Side-chain replacements in a minibinder against molybdopterin synthase

The target was the molybdopterin synthase catalytic subunit from a Gemmatimonadota bacterium.

Target sequence: MTEDVLEEAELVRFVTVPESGGVVCFSGVVRNHHEGQGVLRIEYSAARALAERKLRQVAEEVLEVTSAYRAAALHRLGTLEVGEASVLVAASAAHRDEAFRAARLLIDRLKETLPVWKREHFEDGTTGWVPGFTVADGDRAGGPPVVGPSAEVPPC

Starting binder sequence: SRELERELEEAFERFEKNDNLEELEAALEKILRRSGLSEEMIAYALRIFSLIAEELEDKEERREALRELIEFILEFLRFLRRRRRRR

A model of the two together, with the target as the first chain:
Amino acid sequence: MTEDVLEEAELVRFVTVPESGGVVCFSGVVRNHHEGQGVLRIEYSAARALAERKLRQVAEEVLEVTSAYRAAALHRLGTLEVGEASVLVAASAAHRDEAFRAARLLIDRLKETLPVWKREHFEDGTTGWVPGFTVADGDRAGGPPVVGPSAEVPPC
Amino acid sequence: SRELERELEEAFERFEKNDNLEELEAALEKILRRSGLSEEMIAYALRIFSLIAEELEDKEERREALRELIEFILEFLRFLRRRRRRR
Repeated sequence: MTEDVLEEAELVRFVTVPESGGVVCFSGVVRNHHEGQGVLRIEYSAARALAERKLRQVAEEVLEVTSAYRAAALHRLGTLEVGEASVLVAASAAHRDEAFRAARLLIDRLKETLPVWKREHFEDGTTGWVPGFTVADGDRAGGPPVVGPSAEVPPC
Repeated sequence: SRELERELEEAFERFEKNDNLEELEAALEKILRRSGLSEEMIAYALRIFSLIAEELEDKEERREALRELIEFILEFLRFLRRRRRRR
């Protein structure tokens, strides 16, 4: 979790190992609209220590259920403008199909489990609170969370 | 209302002094159930509280995570109060 602008190149470097034939990085960016309304900016907040723990847990789960070599994710906090990345995920694997699968699983699981929330600021001057992420314990993916050796959080 | 916001602030101030998780949780639940928040939001807030208490072993990390949760709830209560005043 960081308030700094996210750096795709650093995340890609972190997950790349000599055995990698495929590396995938996904960037979730702030859109200029939400459900038909124009969005100017979004403010992200989190329970930071819990979010950091969940980031590590999900990355470790992805490595346990895929053939990926490394998996990592970063989530930004604070006020973001349209077009700025709120989240990056990356994964490496021997081949592209498994790298895509691992990156997809990582972002899908993070959207289910991260204790983050956002406030959207709309073009008409109104704001909306999105209690959007449900903190689901364990059973949403068919079992309790698995804790293993850390896939470490890359430098911000 | 403002009264609920003050009650929540006071409950967290007591927690900062006595580190009593059970007392804070009980106070939070009572405040949330009086707030007019949806059952979904109440469950969400209480679930995050439980995860903080169960998964963060470091006392300072727990305190900061709870402060972040309490601030979120206060902001949401202020948001609801402002919308109600339009009636």

All structures and effects on binding were predicted computationally, not measured.

1. The first step changed binder alanine 43 to arginine and leucine 51 to aspartate. Ala43 had no stable target contact, and Leu51 lay against target Leu50. A predicted gain made this the working design. Asp51 still touched Leu50 and added a salt bridge to target Lys54, while binder Tyr44 gained a hydrogen bond to target Trp117. Arg43 stayed unengaged, so the new charge pair was the likelier cause, though it was not tested alone.

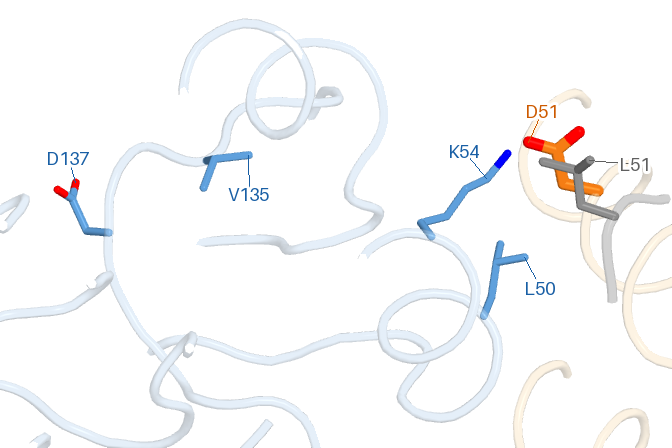
Leucine 51 to aspartate, with the old side chain in gray, the new in orange and target residues, including Leu50 and Lys54, in blue. Each close-up shows one of several predicted models, with close polar atoms joined by dashes; the discussion ignores those that don't recur across predictions.

2. Binder leucine 56 was changed to arginine and glutamate 61 to leucine. Both had touched target Ala49, and Leu56, in a loop, also met Leu50. The predicted loss was large. Leu61 reached both target residues, but Arg56 made no lasting contact and the binder shifted, suggesting that a charge was poorly suited to covering this nonpolar patch.

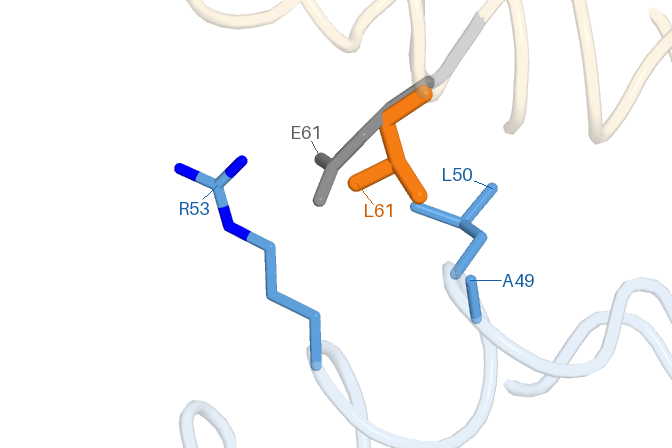
Glutamate 61 to leucine near target Ala49 and Leu50, with the old binder overlaid on the new pose.

3. This step changed binder isoleucine 52 to phenylalanine and leucine 69 to glutamine, at positions touching target Leu50 and Trp117, respectively. A large predicted loss followed. The binder could not be placed reliably, so its contacts offered no explanation.

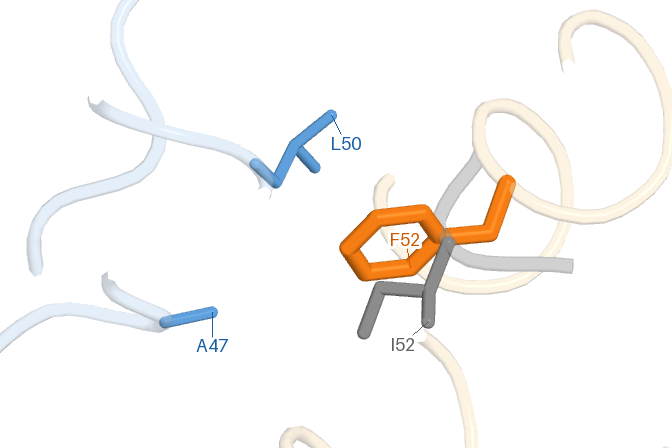
Isoleucine 52 to phenylalanine, with target Ala47 and Leu50.

4. Binder leucine 69, beside target Trp117, was changed to tyrosine alone. The result was a large predicted loss. Tyr69 still met Trp117, but binder Ile52 moved from target Leu50 to Ala47, which binder Glu68 no longer touched. The bulkier ring may have disturbed the neighboring packing.

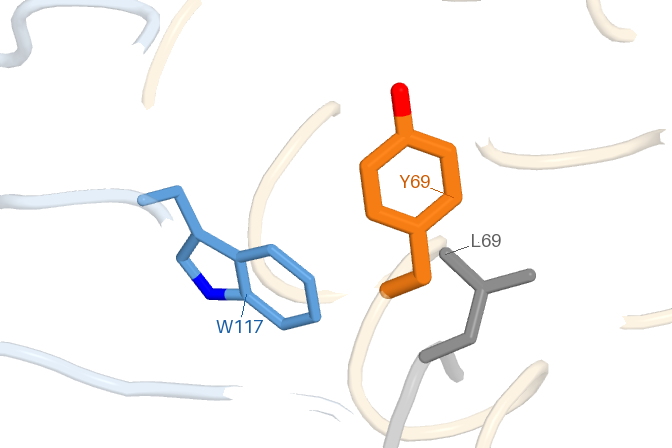
Leucine 69 to tyrosine beside target Trp117.

5. Binder aspartate 51 was changed to glutamate and phenylalanine 72 to arginine. Asp51 had engaged target Leu50 and Lys54, while Phe72 rested on target Trp117 and Trp129. Together they produced a large predicted loss. Glu51 preserved its partners, and Arg72 met both tryptophans and hydrogen-bonded to target Ser45, but the binder moved. Placing a charge on this aromatic surface was probably the costlier replacement.

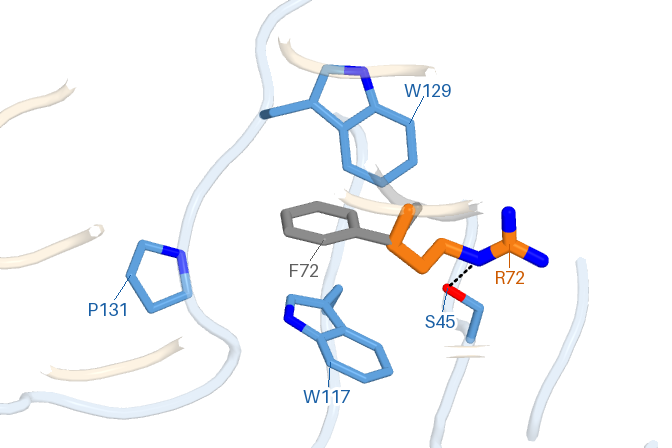
Phenylalanine 72 to arginine among target Ser45, Trp117 and Trp129.

6. Binder tyrosine 44, which touched target Trp117 and Phe133 and hydrogen-bonded to the former, was changed to phenylalanine. The predicted gain was large, and the replacement entered the working design. Phe44 contacted target Pro131 as well as both aromatics. In the adjusted pose, binder Glu40 hydrogen-bonded to target Thr134, and binder Arg43 to the backbone of target Val135. Removing the hydroxyl apparently let the ring settle into a nonpolar site and brought its helix neighbors within reach of the target loop.

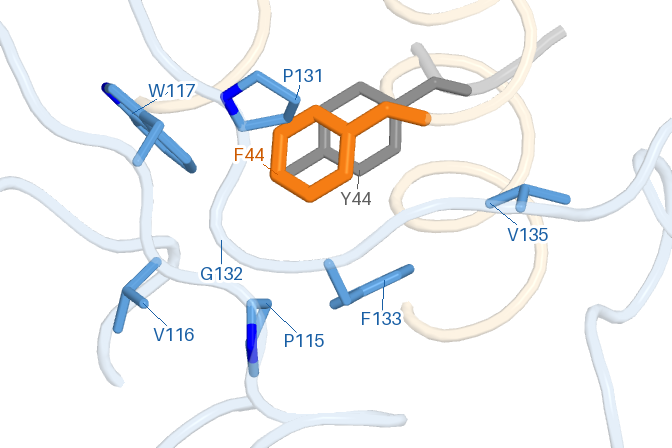
Tyrosine 44 to phenylalanine among target Trp117, Pro131 and Phe133.

7. The next step changed binder glutamate 40 to alanine and isoleucine 48 to methionine. Glu40 had contacted target Pro131 and Thr134, and Ile48 target Pro115 and Trp117. This brought a large predicted loss. Met48 kept the same partners, whereas Ala40 disengaged and binder Glu55 lost its salt bridge to target Arg53. The missing polar links may have been responsible, although methionine's flexibility could also have contributed.

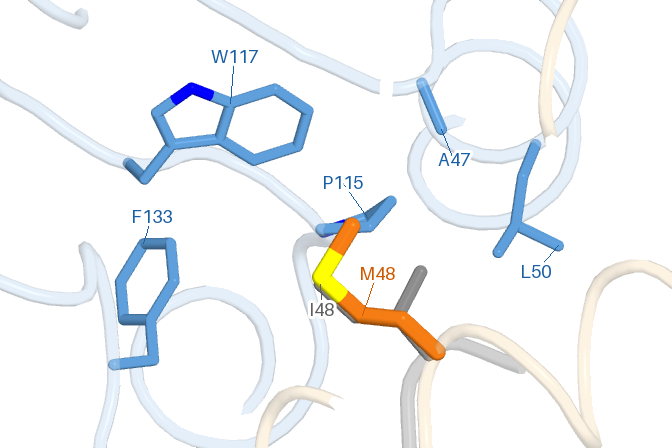
Isoleucine 48 to methionine near target Pro115 and Trp117.

8. Binder alanine 65, which only grazed target Ala47, was changed to aspartate. A large loss was predicted. Asp65 hydrogen-bonded to the target backbone from Arg48 to Leu50, but the binder shifted, and its Glu40 and Arg43 released target Thr134 and Val135. The new bonds probably did not offset that disruption and the cost of partly burying a charge.

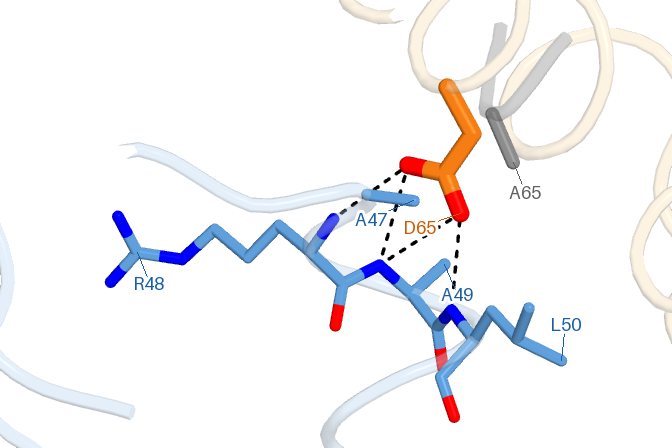
Alanine 65 to aspartate beside target Ala47 through Leu50.

9. Binder leucine 46 was changed to lysine and glutamate 75 to arginine. Leu46 had no regular target partner, and Glu75 merely brushed target Trp129. Predicted binding was essentially unchanged, and neither replacement was kept. Lys46 stayed out of contact. Arg75 lay on Trp129 and formed a salt bridge with target Glu43, a benefit perhaps canceled by repulsion from nearby target Arg119.

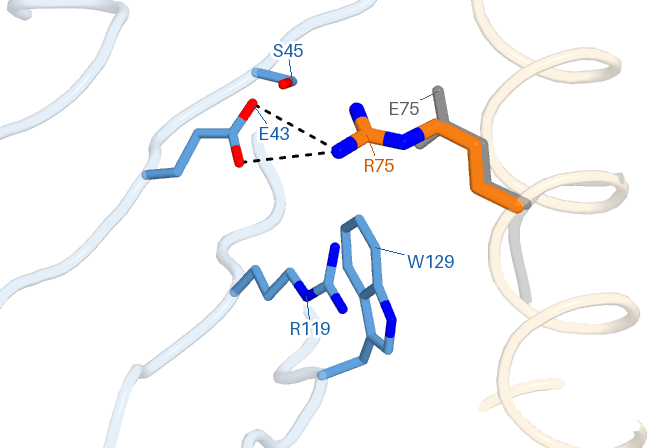
Glutamate 75 to arginine among target Glu43, Arg119 and Trp129.

10. Binder phenylalanine 44, seated against target Trp117, Pro131 and Phe133, was changed to leucine. This single replacement caused a large predicted loss. Leu44 retained only Phe133, and the repositioned binder lost its hydrogen bonds to target Thr134 and Val135. Leucine appeared unable to span the site as the flat ring had.

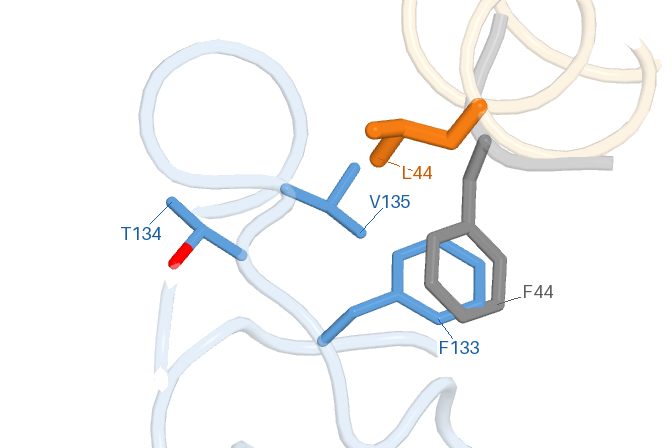
Phenylalanine 44 to leucine near target Phe133 through Val135, with the old binder overlaid on the new pose.

11. Binder leucine 56 was changed to phenylalanine and phenylalanine 72 to leucine. The former had covered target Ala49 and Leu50, the latter target Trp117 and Trp129. The exchange gave a predicted loss. Phe56 additionally reached target Arg53, while Leu72 kept Trp117 but traded Trp129 for target Ala46 and Ala47. That rearrangement, which also broke the bonds to target Thr134 and Val135, plausibly outweighed the added packing.

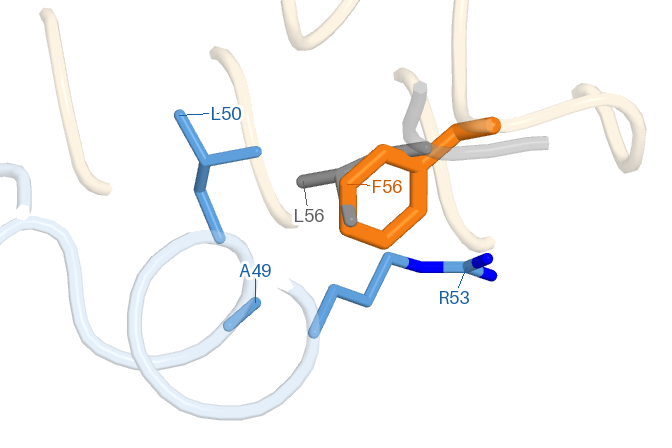
Leucine 56 to phenylalanine near target Ala49, Leu50 and Arg53.

12. This step changed binder glutamate 29 to arginine and arginine 47 to methionine. Glu29 lay outside the interface, while Arg47 rested against target Phe133 and Val135. A predicted loss resulted. Arg29 remained unengaged, Met47 only skimmed target Glu112, and the bonds to target Thr134 and Val135 disappeared as the binder moved. Arg47 may therefore have helped hold that loop.

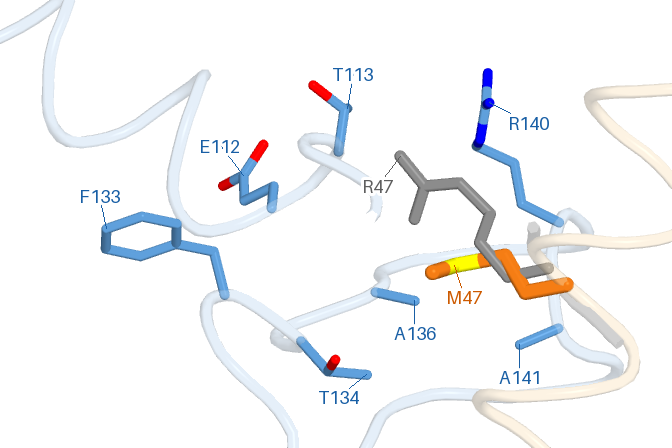
Arginine 47 to methionine, with target Glu112, Thr113 and Phe133.

13. Binder glutamate 29 was changed to leucine and glutamate 68 to histidine. Only Glu68 had engaged the target, touching Ala47 and holding Arg48 through a salt bridge and a backbone hydrogen bond. The pair incurred a large predicted loss. Leu29 found no partner, His68 made only glancing contact with target Ala46 and Trp117, and the pose changed. Removal of the acidic anchor was the likely cause.

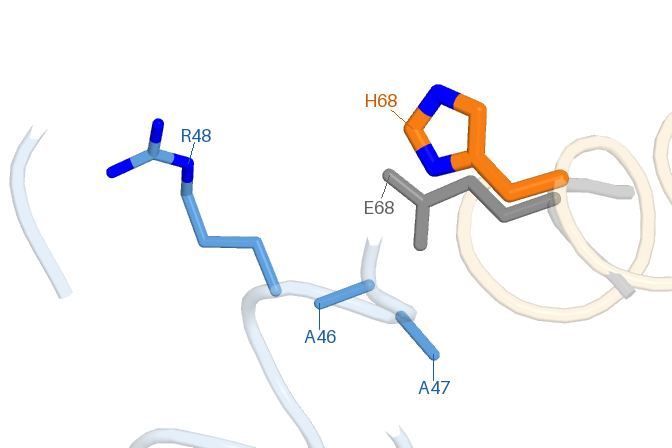
Glutamate 68 to histidine near target Ala46, Ala47 and Arg48.

14. Binder glutamate 40 was changed to tyrosine and glutamate 55 to aspartate. Glu40 had met target Pro131 and Thr134, while Glu55 touched target Leu50 and formed salt bridges with Arg53 and Lys54. The outcome was a predicted loss. Tyr40 bonded to the backbone of target Phe133 and Val135, but binder Arg43 lost its own bond to Val135. The shorter Asp55 gave up Leu50 and the Arg53 salt bridge. Either effect could have explained the result.

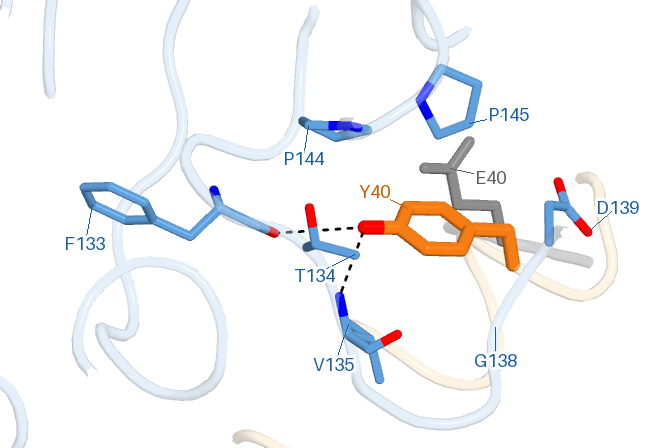
Glutamate 40 to tyrosine near target Phe133 through Val135, with the old binder overlaid on the new pose.

15. Binder phenylalanine 44 was changed to isoleucine and phenylalanine 72 to glutamine. Between them, the rings had covered target Trp117, Trp129, Pro131 and Phe133. The prediction was a large loss. Ile44 touched only target Pro131 and Val135, while Gln72 kept Trp117 and bonded to target Ser45 but left Trp129. Reduced aromatic packing again seemed responsible.

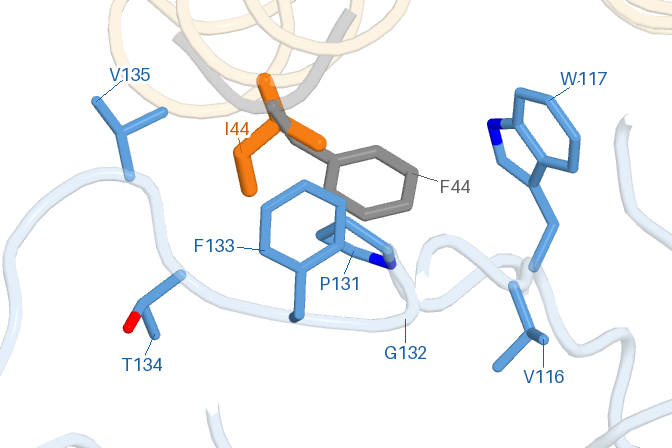
Phenylalanine 44 to isoleucine among target Trp117, Pro131, Phe133 and Val135.

16. Binder phenylalanine 76 was changed to valine and phenylalanine 79 to glutamate. Both had leaned on target Trp129. The step yielded a predicted gain, and both replacements joined the working design. Each new side chain still touched Trp129, and Glu79 added a hydrogen bond to target Thr127. This edge of the interface may suit smaller or polar residues, although the two contributions were not separated.

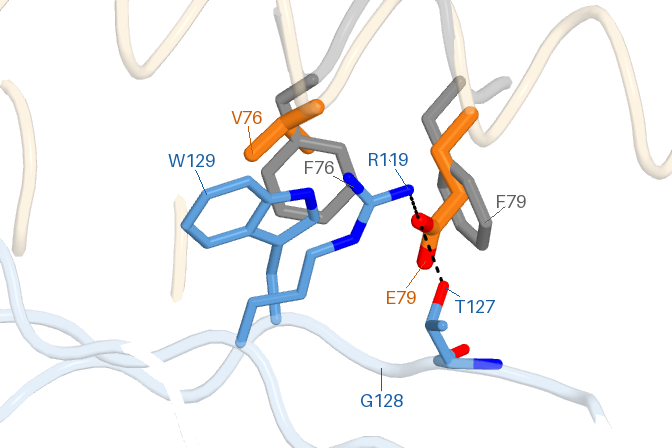
Phenylalanine 76 to valine and phenylalanine 79 to glutamate near target Thr127 and Trp129.

The best design combined Arg43, Phe44, Asp51, Val76 and Glu79, from steps 1, 6 and 16, for a large predicted gain over the start.

Final binder sequence: SRELERELEEAFERFEKNDNLEELEAALEKILRRSGLSEEMIRFALRIFSDIAEELEDKEERREALRELIEFILEVLRELRRRRRRR

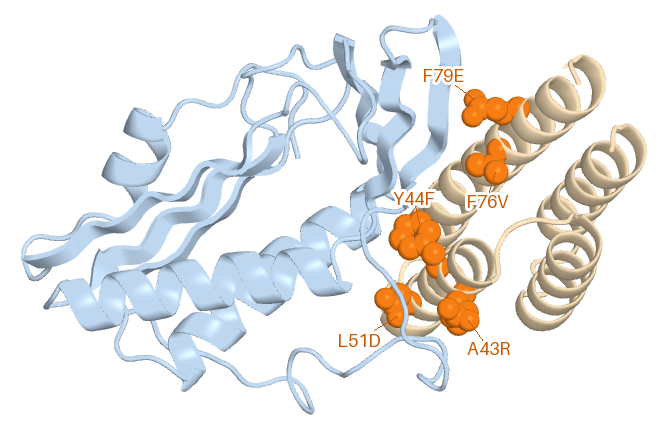
The final complex, with the target pale blue, the binder pale orange and side chains that differ from the start as orange spheres.

Overall, the predictions favored an aromatic center on the binder's third and fourth helices. The clearest preference was for phenylalanine at binder position 44, against target Trp117, Pro131 and Phe133. Binder Phe72, on target Trp117 and Trp129, also appeared preferred, though it was only replaced alongside other residues. The best design kept aliphatic side chains at positions 48, 52 and 56, covering target Pro115, Leu50 and Ala49.

Around this center, mostly on evidence from paired replacements, the predictions favored acidic binder residues at 51, 55 and 68, facing target Lys54, Arg53 and Arg48. They also favored binder Glu40, Arg43 and Arg47 along the target's Phe133 to Val135 loop, and binder Val76 with Glu79 beside target Trp129. They disfavored aliphatic residues at binder position 44, aspartate at 65 and tyrosine at 69, as well as new contacts made at the expense of the existing hydrogen bonds to that loop.